The target is an Hpt domain-containing protein from an unclassified Caulobacter.

Target sequence: MSELEDRFEALKRRFAARCAEDLPVIERALADPKAVSAEDLRFVVHRLSGAAGTFGFAELSAAAGEADDLLVADKSVPPDVLGRVAELTGAVMRDFGT

Starting minibinder: MDLKELKKLALKVVKNFLDEEDLEDLEDFLEFFEEAEEYYKERGQLGEYKKIIEAVIDALKEAIKNKRKPGEIARAIVAKFVKVIE

Co-folded model of the target and the binder:
């Protein structure tokens, strides 16, 4: 078996573990738009979009990218968009976190 | 991971990661590609992939160095990378 495949899987698992840190931020913003600044929310969804795309989580990457684009345009993120980001982030945690 | 898969990963990293401000992620990928380069170099197998693997290593090193202005610098690094590989 390739040691490089083991190293890549370790990176992917680290990304999944980081989703556990990101999900509470997203959920706070969903529950109370004033609880998380636009800057803090953008940092999270921007990073999720890039990392998810790299590790092959295309749906999460697209949803987080949509949220990031709205925040860059100085717009609020609709609850259905942010809710989808939360749902997909949670799915990554369950499927690759343990 | 074969060299075709490694090339695909290099392209994804350039596309998706060089615009990131997360230094830890950039450093992790730099280590990964440096190890991959050494692995295939020891086996005499880099061949046509040497150029793209070294290009992504250089791009990651530059992104890490210039983390203070990631958006502007990342776009310049991506443009330089694209020029190197096509």
């Amino acid at each position: 078996m390739s040691e490089l495949e083991d190293r890549f899987e370790a990176l992917k698992r680290r990304f999944a573990a980081r989703c556990a840190e990101d999900l509470p931020v997203i959920e706070r913003a969903l529950a109370d738009p004033k609880a998380v600044s636009a800057e803090d929310l953008r940092f999270v969804v921007h990073r999720l979009s890039g990392a998810a795309g790299t590790f092959g989580f295309a749906e999460l990457s697209a949803a987080a990218g949509e949220a990031d684009d709205l925040l860059v345009a100085d717009k609020s993120v609709p609850p259905d968009v942010l809710g989808r980001v939360a749902e997909l982030t949670g799915a990554v945690m369950r499927d690759f976190g343990t | 991971m074969d060299l075709k898969e490694l090339k695909k990963l290099a392209l994804k990293v350039v596309k998706n990661f060089l615009d990131e401000e997360d230094l830890e992620d950039l450093e992790d990928f730099l280590e990964f590609f440096e190890e991959a380069e050494e692995y295939y170099k020891e086996r005499g197998q880099l061949g046509e992939y040497k150029k793209i693997i070294e290009a992504v290593i250089d791009a990651l090193k530059e992104a890490i160095k210039n983390k203070r202005k990631p958006g502007e610098i990342a776009r310049a690094i991506v443009a330089k990378f694209v020029k190197v590989i096509e």

Every structure and every reported effect comes from a computed prediction of the interface, not from measurement.

## Variant 1

Together, K12R, F32V and E35Y are predicted to impair binding. In the starting binder, K12 rests against target T54, E35 pairs with target R7, and F32 in helix 2 spans target L4, R7, F8 and L11. The variant cannot be placed reliably. Valine may be too small for that largely hydrophobic patch, and tyrosine cannot form the salt bridge.

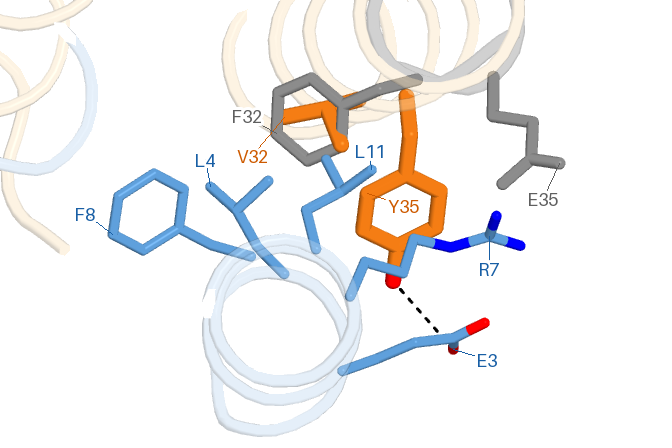
F32V and E35Y near target L4, R7, F8 and L11, with old side chains gray, new ones orange and target residues blue. Each close-up shows one of several predicted models, with close polar atoms joined by dashes; the text goes by what most predictions agree on, which may be fewer bonds.

## Variant 2

F17L, E20Q and D28N are predicted to improve binding greatly. Binder E20, in the loop between helices 1 and 2, only grazes target H46 and R47, whereas Q20 lies against R47 and hydrogen-bonds to its backbone. Glutamine can donate a hydrogen bond that glutamate cannot, which may explain the gain, though no mutation is isolated.

Binder L17 touches target A51 and T54 more lightly than phenylalanine does, and neighboring N16 gains contact with target G53. Binder N28 stays on target L11 but gives up the salt bridge to R14. This becomes the working design.

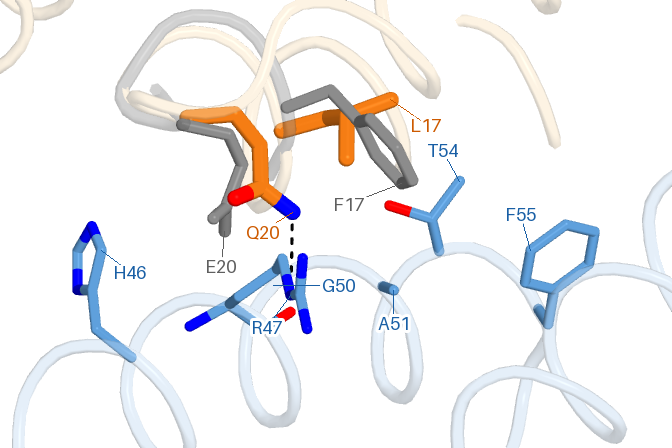
F17L and E20Q beside target H46, R47, G50, A51 and T54.

## Variant 3

With L9I, D19S and E21P, the prediction is for impaired binding. Binder I9 still meets target F8, S19 keeps the backbone hydrogen bond to target H46, and P21 loses only faint contacts with target R42 and F43. However, binder Q20 leaves target R47 for H46, perhaps because proline reshapes the loop. The working design stands.

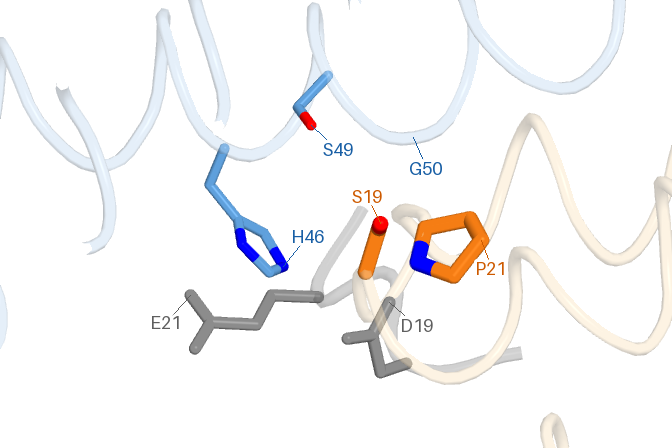
D19S and E21P near target H46, S49 and G50, with the old binder laid onto the new pose.

## Variant 4

L17P, D22N and D25W are predicted to impair binding severely, and are dropped. No dependable pose emerges. Binder D22 and D25 normally pair with target R47 and R18, respectively, and both replacements remove the charge. Proline may also distort helix 1.

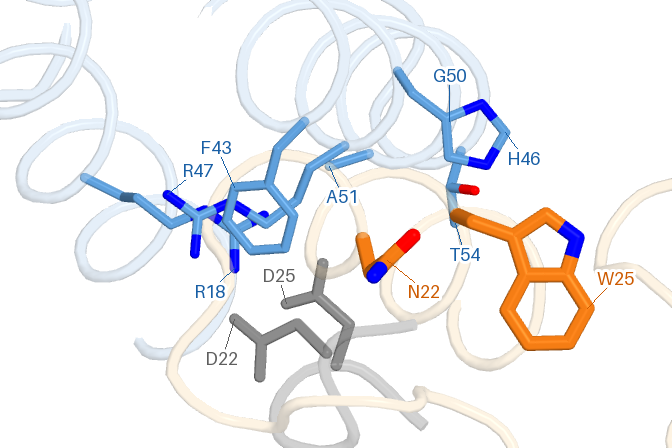
D22N and D25W near target R18, F43 and R47, with the variant laid onto the earlier pose.

## Variant 5

E24H, E35Y and Y40P leave predicted binding essentially unchanged. In helix 2, H24 loses the salt bridge to target R14, and P40 loses contact with target L4. Binder Y35 trades its predecessor's salt bridge to target R7 for packing against L4 and R7. Either the lost contacts matter little or the new packing compensates. The working design is kept.

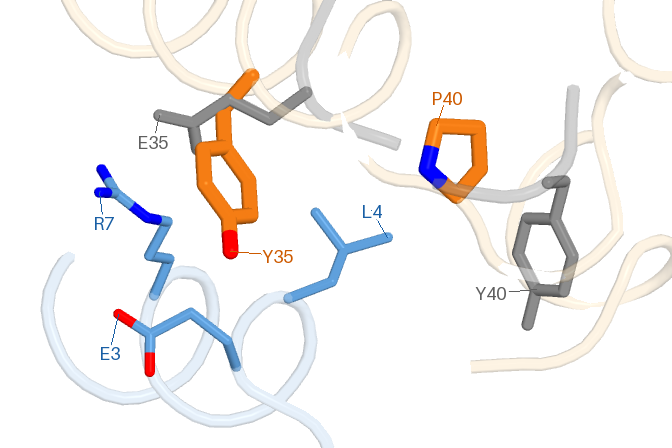
E35Y and Y40P beside target E3, L4 and R7.

## Variant 6

Combining K12A, L17F and D22L is predicted to impair binding. Binder A12 still reaches target T54, and F17 regains its contact with target A51 and T54. Binder L22 touches target R47 but cannot pair with its charge, and Q20 loses its hydrogen bond there. The weaker hold on R47 plausibly outweighs new hydrogen bonds from binder N16 to target G50 and T54. Nothing is carried forward.

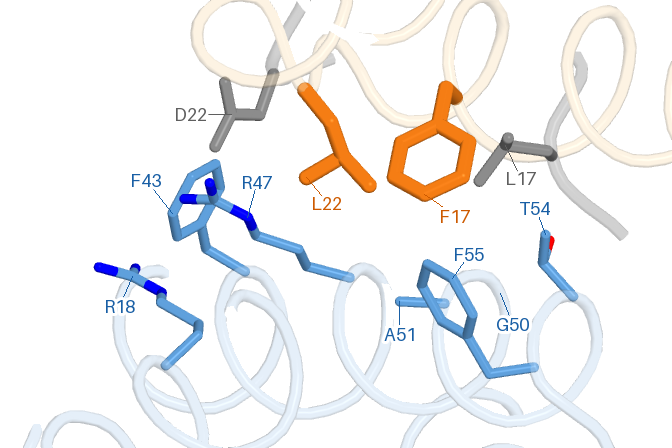
D22L and L17F among target F43, R47, A51 and T54.

## Variant 7

D25R, N28T and F32I are predicted to impair binding sharply, and are discarded. The pose is too uncertain to read new contacts. Arginine puts a positive charge where binder D25 pairs with target R18, while threonine and isoleucine bring β-branched side chains to the helix face covering target L11. Any of these could contribute.

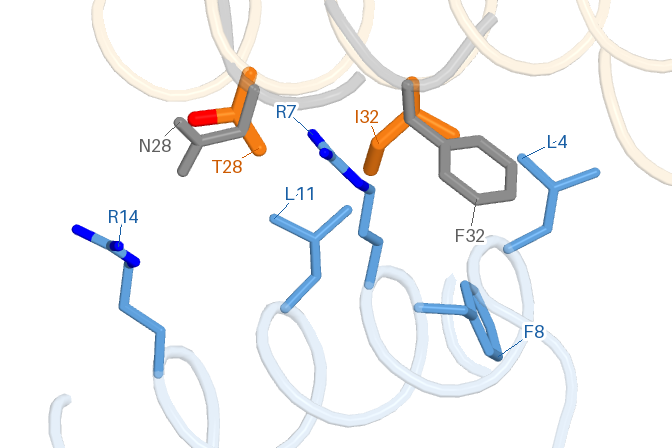
F32I and N28T near target F8, L11 and R14, with the variant laid onto the earlier pose.

## Variant 8

Predicted binding is impaired by L17F, E35Q and Y39D. Binder F17 contacts target A51, Q35 exchanges the salt bridge to target R7 for contact with L4, and D39 only brushes L4, a hydrophobic residue better matched to tyrosine. Binder D22 also shifts to pair with target R14. Both variants restoring F17 fare worse, which tentatively favors leucine. The working design remains.

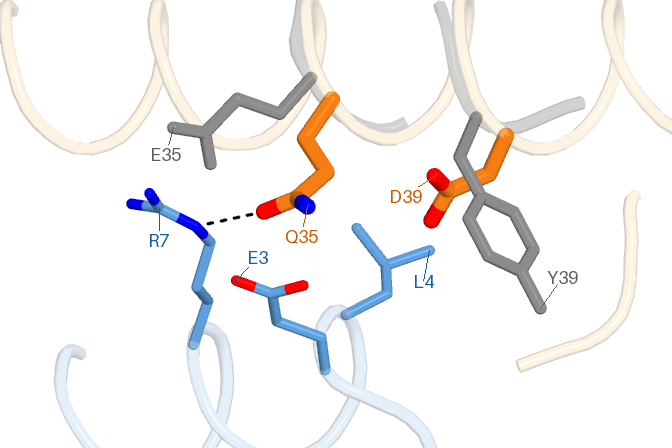
E35Q and Y39D next to target E3, L4 and R7.

## Variant 9

Q20L, D25E and E35D are predicted to impair binding strongly. The swapped acids, binder E25 and D35, keep their salt bridges to target R18 and R7. Binder L20 lies against target H46 and R47, but its side chain cannot hydrogen-bond, and D22 loses its salt bridge to R47. The loop therefore seems the likelier source of the loss. The mutations are dropped.

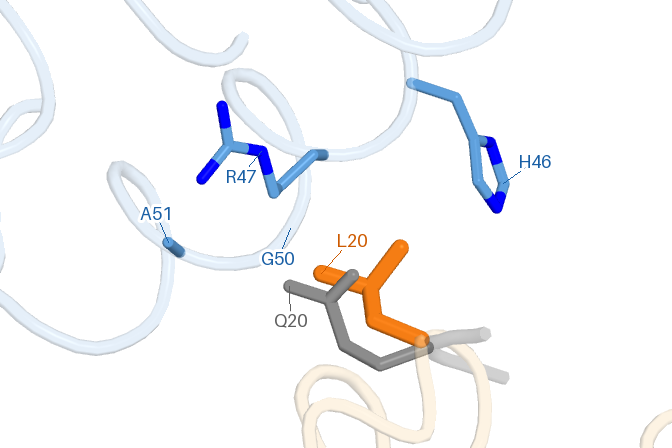
Q20L beside target H46, R47, G50 and A51.

## Variant 10

For Q20E, N28D and E86Q, a large impairment of binding is predicted. Binder E20 makes no lasting contact, while D28 recovers its salt bridge to target R14. Position 86 stays off the interface. Since L17 is still present, the gain in variant 2 probably depends on Q20, N28 or both. The working design keeps them.

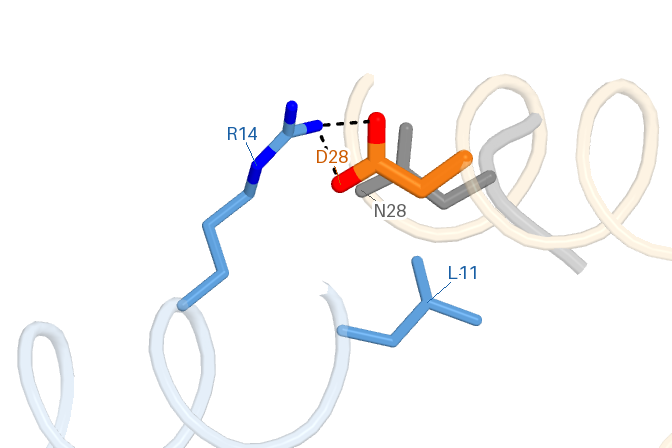
N28D beside target L11 and R14.

## Variant 11

Q20F, D22E and F32L are predicted to impair binding heavily. Binder F20 moves from target R47 to T54, and E22 leaves target F43 and R47, merely skimming R18. Binder L32 retains target R7 and F8 but misses L4 and L11. Both the loop and helix 2 appear to lose their fit, despite new salt bridges elsewhere. The variant is set aside.

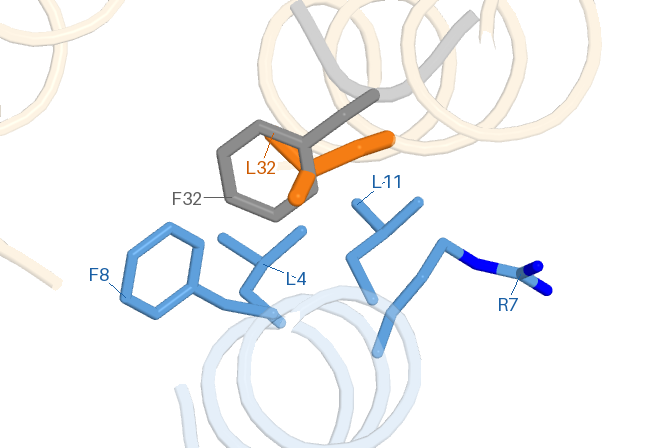
F32L facing target L4, R7, F8 and L11.

## Variant 12

D19R, Q20K and F29Y bring a large predicted impairment of binding and are not kept. Binder R19 gains a salt bridge to target D68, but K20 abandons target R47 for a backbone hydrogen bond to H46. Binder F29 contacts target F8, L11, T54 and F55, whereas Y29 keeps only T54. The added hydroxyl may fit poorly in this mostly nonpolar site.

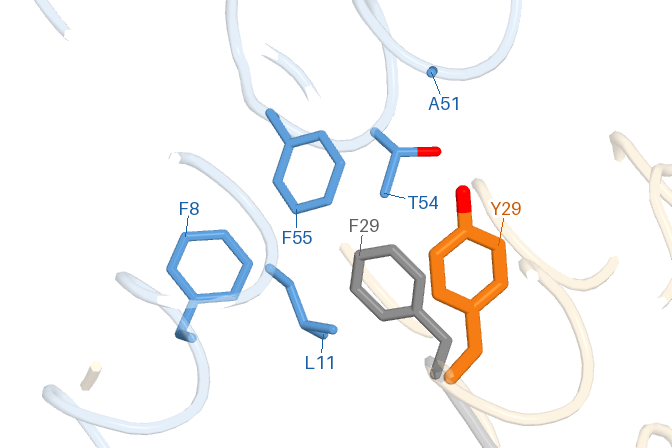
F29Y among target F8, L11, T54 and F55.

## Variant 13

N16L, L17S and Q20N are predicted to impair binding substantially. Binder L16 keeps target G50 but loses G53, and neither S17 nor N20 holds a contact. Asparagine has glutamine's amide on a shorter chain, so it may fall short of the target's R47 backbone. The working design is unchanged.

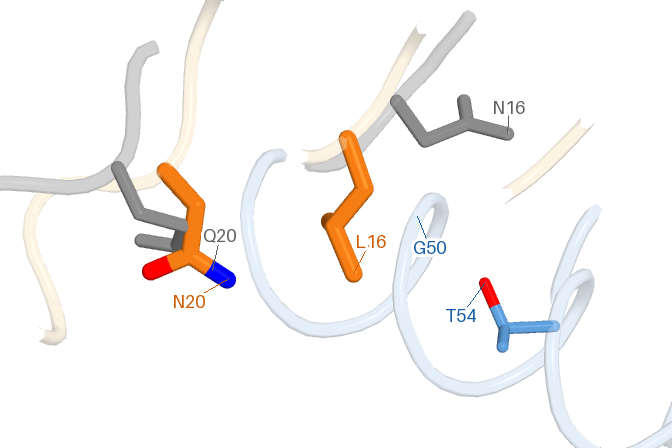
N16L and Q20N near target G50 and T54, with the old binder laid onto the new pose.

## Variant 14

With M1L, E24Y and D25P, binding is predicted to be severely impaired, and no trustworthy pose results. The mutations alter the binder's N-terminal contact with target F8 and remove the acids paired with target R14 and R18. Variant 5 tolerates losing E24, so suspicion falls more on proline, which could also disrupt helix 2. None is retained.

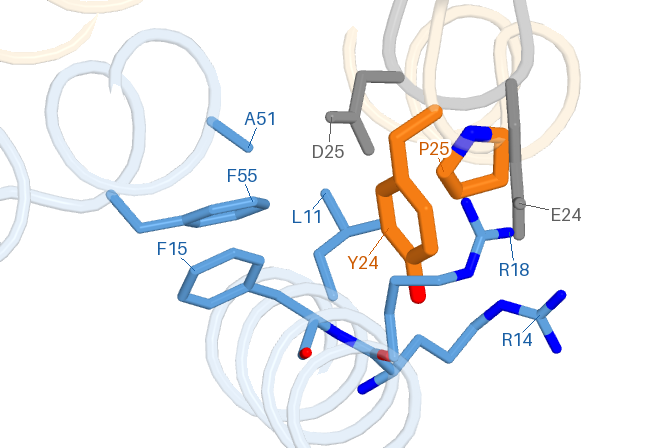
E24Y and D25P near target L11, R14, F15 and R18.

## Variant 15

N28R, E35I and A36I are predicted to impair binding greatly, and are left behind. Binder R28 still touches target L11 but brings its positive charge close to target R14, a likely source of repulsion. Binder I35 contacts target R7 without a salt bridge, and I36 meets target L4 as alanine does.

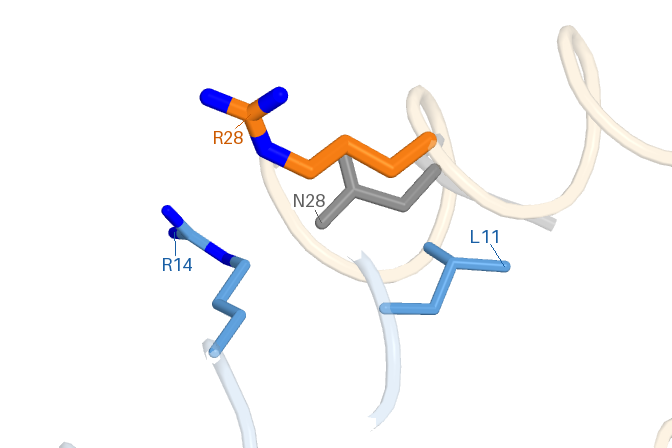
N28R next to target L11 and R14.

## Variant 16

K15E, K67R and I73E are predicted to improve binding. None of these binder positions holds a target contact before or after, so direct contacts do not explain the gain. The binder becomes more negative, which may suit the target's arginine-rich face. This becomes the working design.

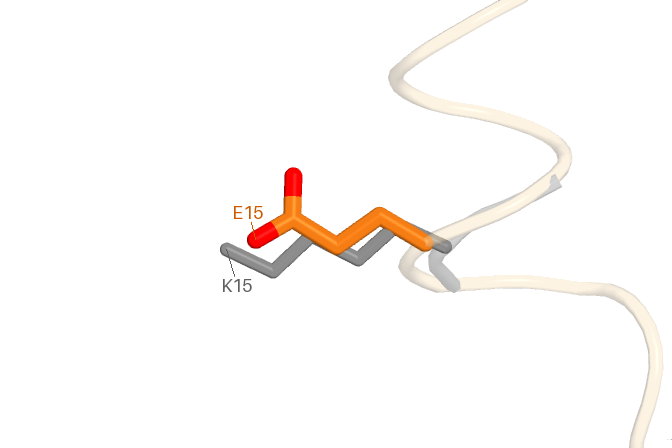
K15E, with no target residue close enough to be drawn.

## What the predictions favor

The best design carries F17L, E20Q, D28N, K15E, K67R and I73E. It has a confidently modelled interface and is predicted to bind far better than the start.

Final sequence: MDLKELKKLALKVVENLLDQEDLEDLENFLEFFEEAEEYYKERGQLGEYKKIIEAVIDALKEAIKNRRKPGEEARAIVAKFVKVIE

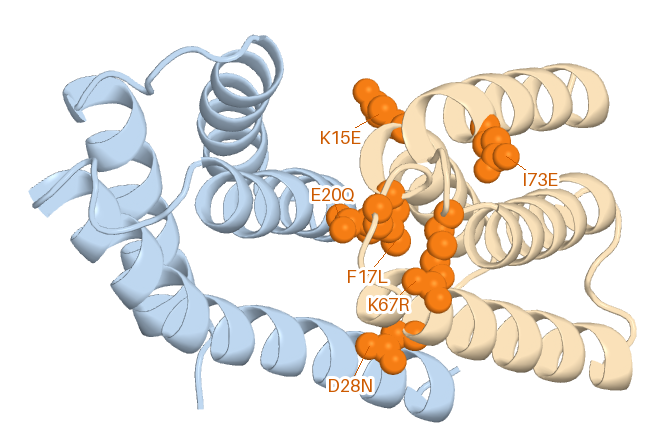
The final complex, with the target pale blue, the binder pale orange and side chains that differ from the start as orange spheres.

Because mutations are tested in groups, each positional preference is an inference. The clearest is for glutamine at binder position 20, hydrogen-bonded to the target's R47 backbone. Every variant substituting leucine, glutamate, phenylalanine, lysine or asparagine loses that bond and is predicted to bind far worse.

On helix 2, the predictions favor phenylalanine at 29 and 32, covering the hydrophobic surface formed by target L4, F8, L11 and F55. They also favor aspartate at binder positions 22 and 25, paired with target R47 and R18. Neutral N28 against target L11 appears suitable, as do binder N16 and L17 beside target G50, and Y39 against target L4. Binder positions 24, 35 and 40 seem more tolerant.

The predictions discourage smaller aliphatic side chains at binder position 32, tyrosine at 29, positive charges facing the target's arginines, and proline in or near the loop carrying Q20. An added salt bridge is no assurance of improvement, as several variants gain one while their predicted binding falls.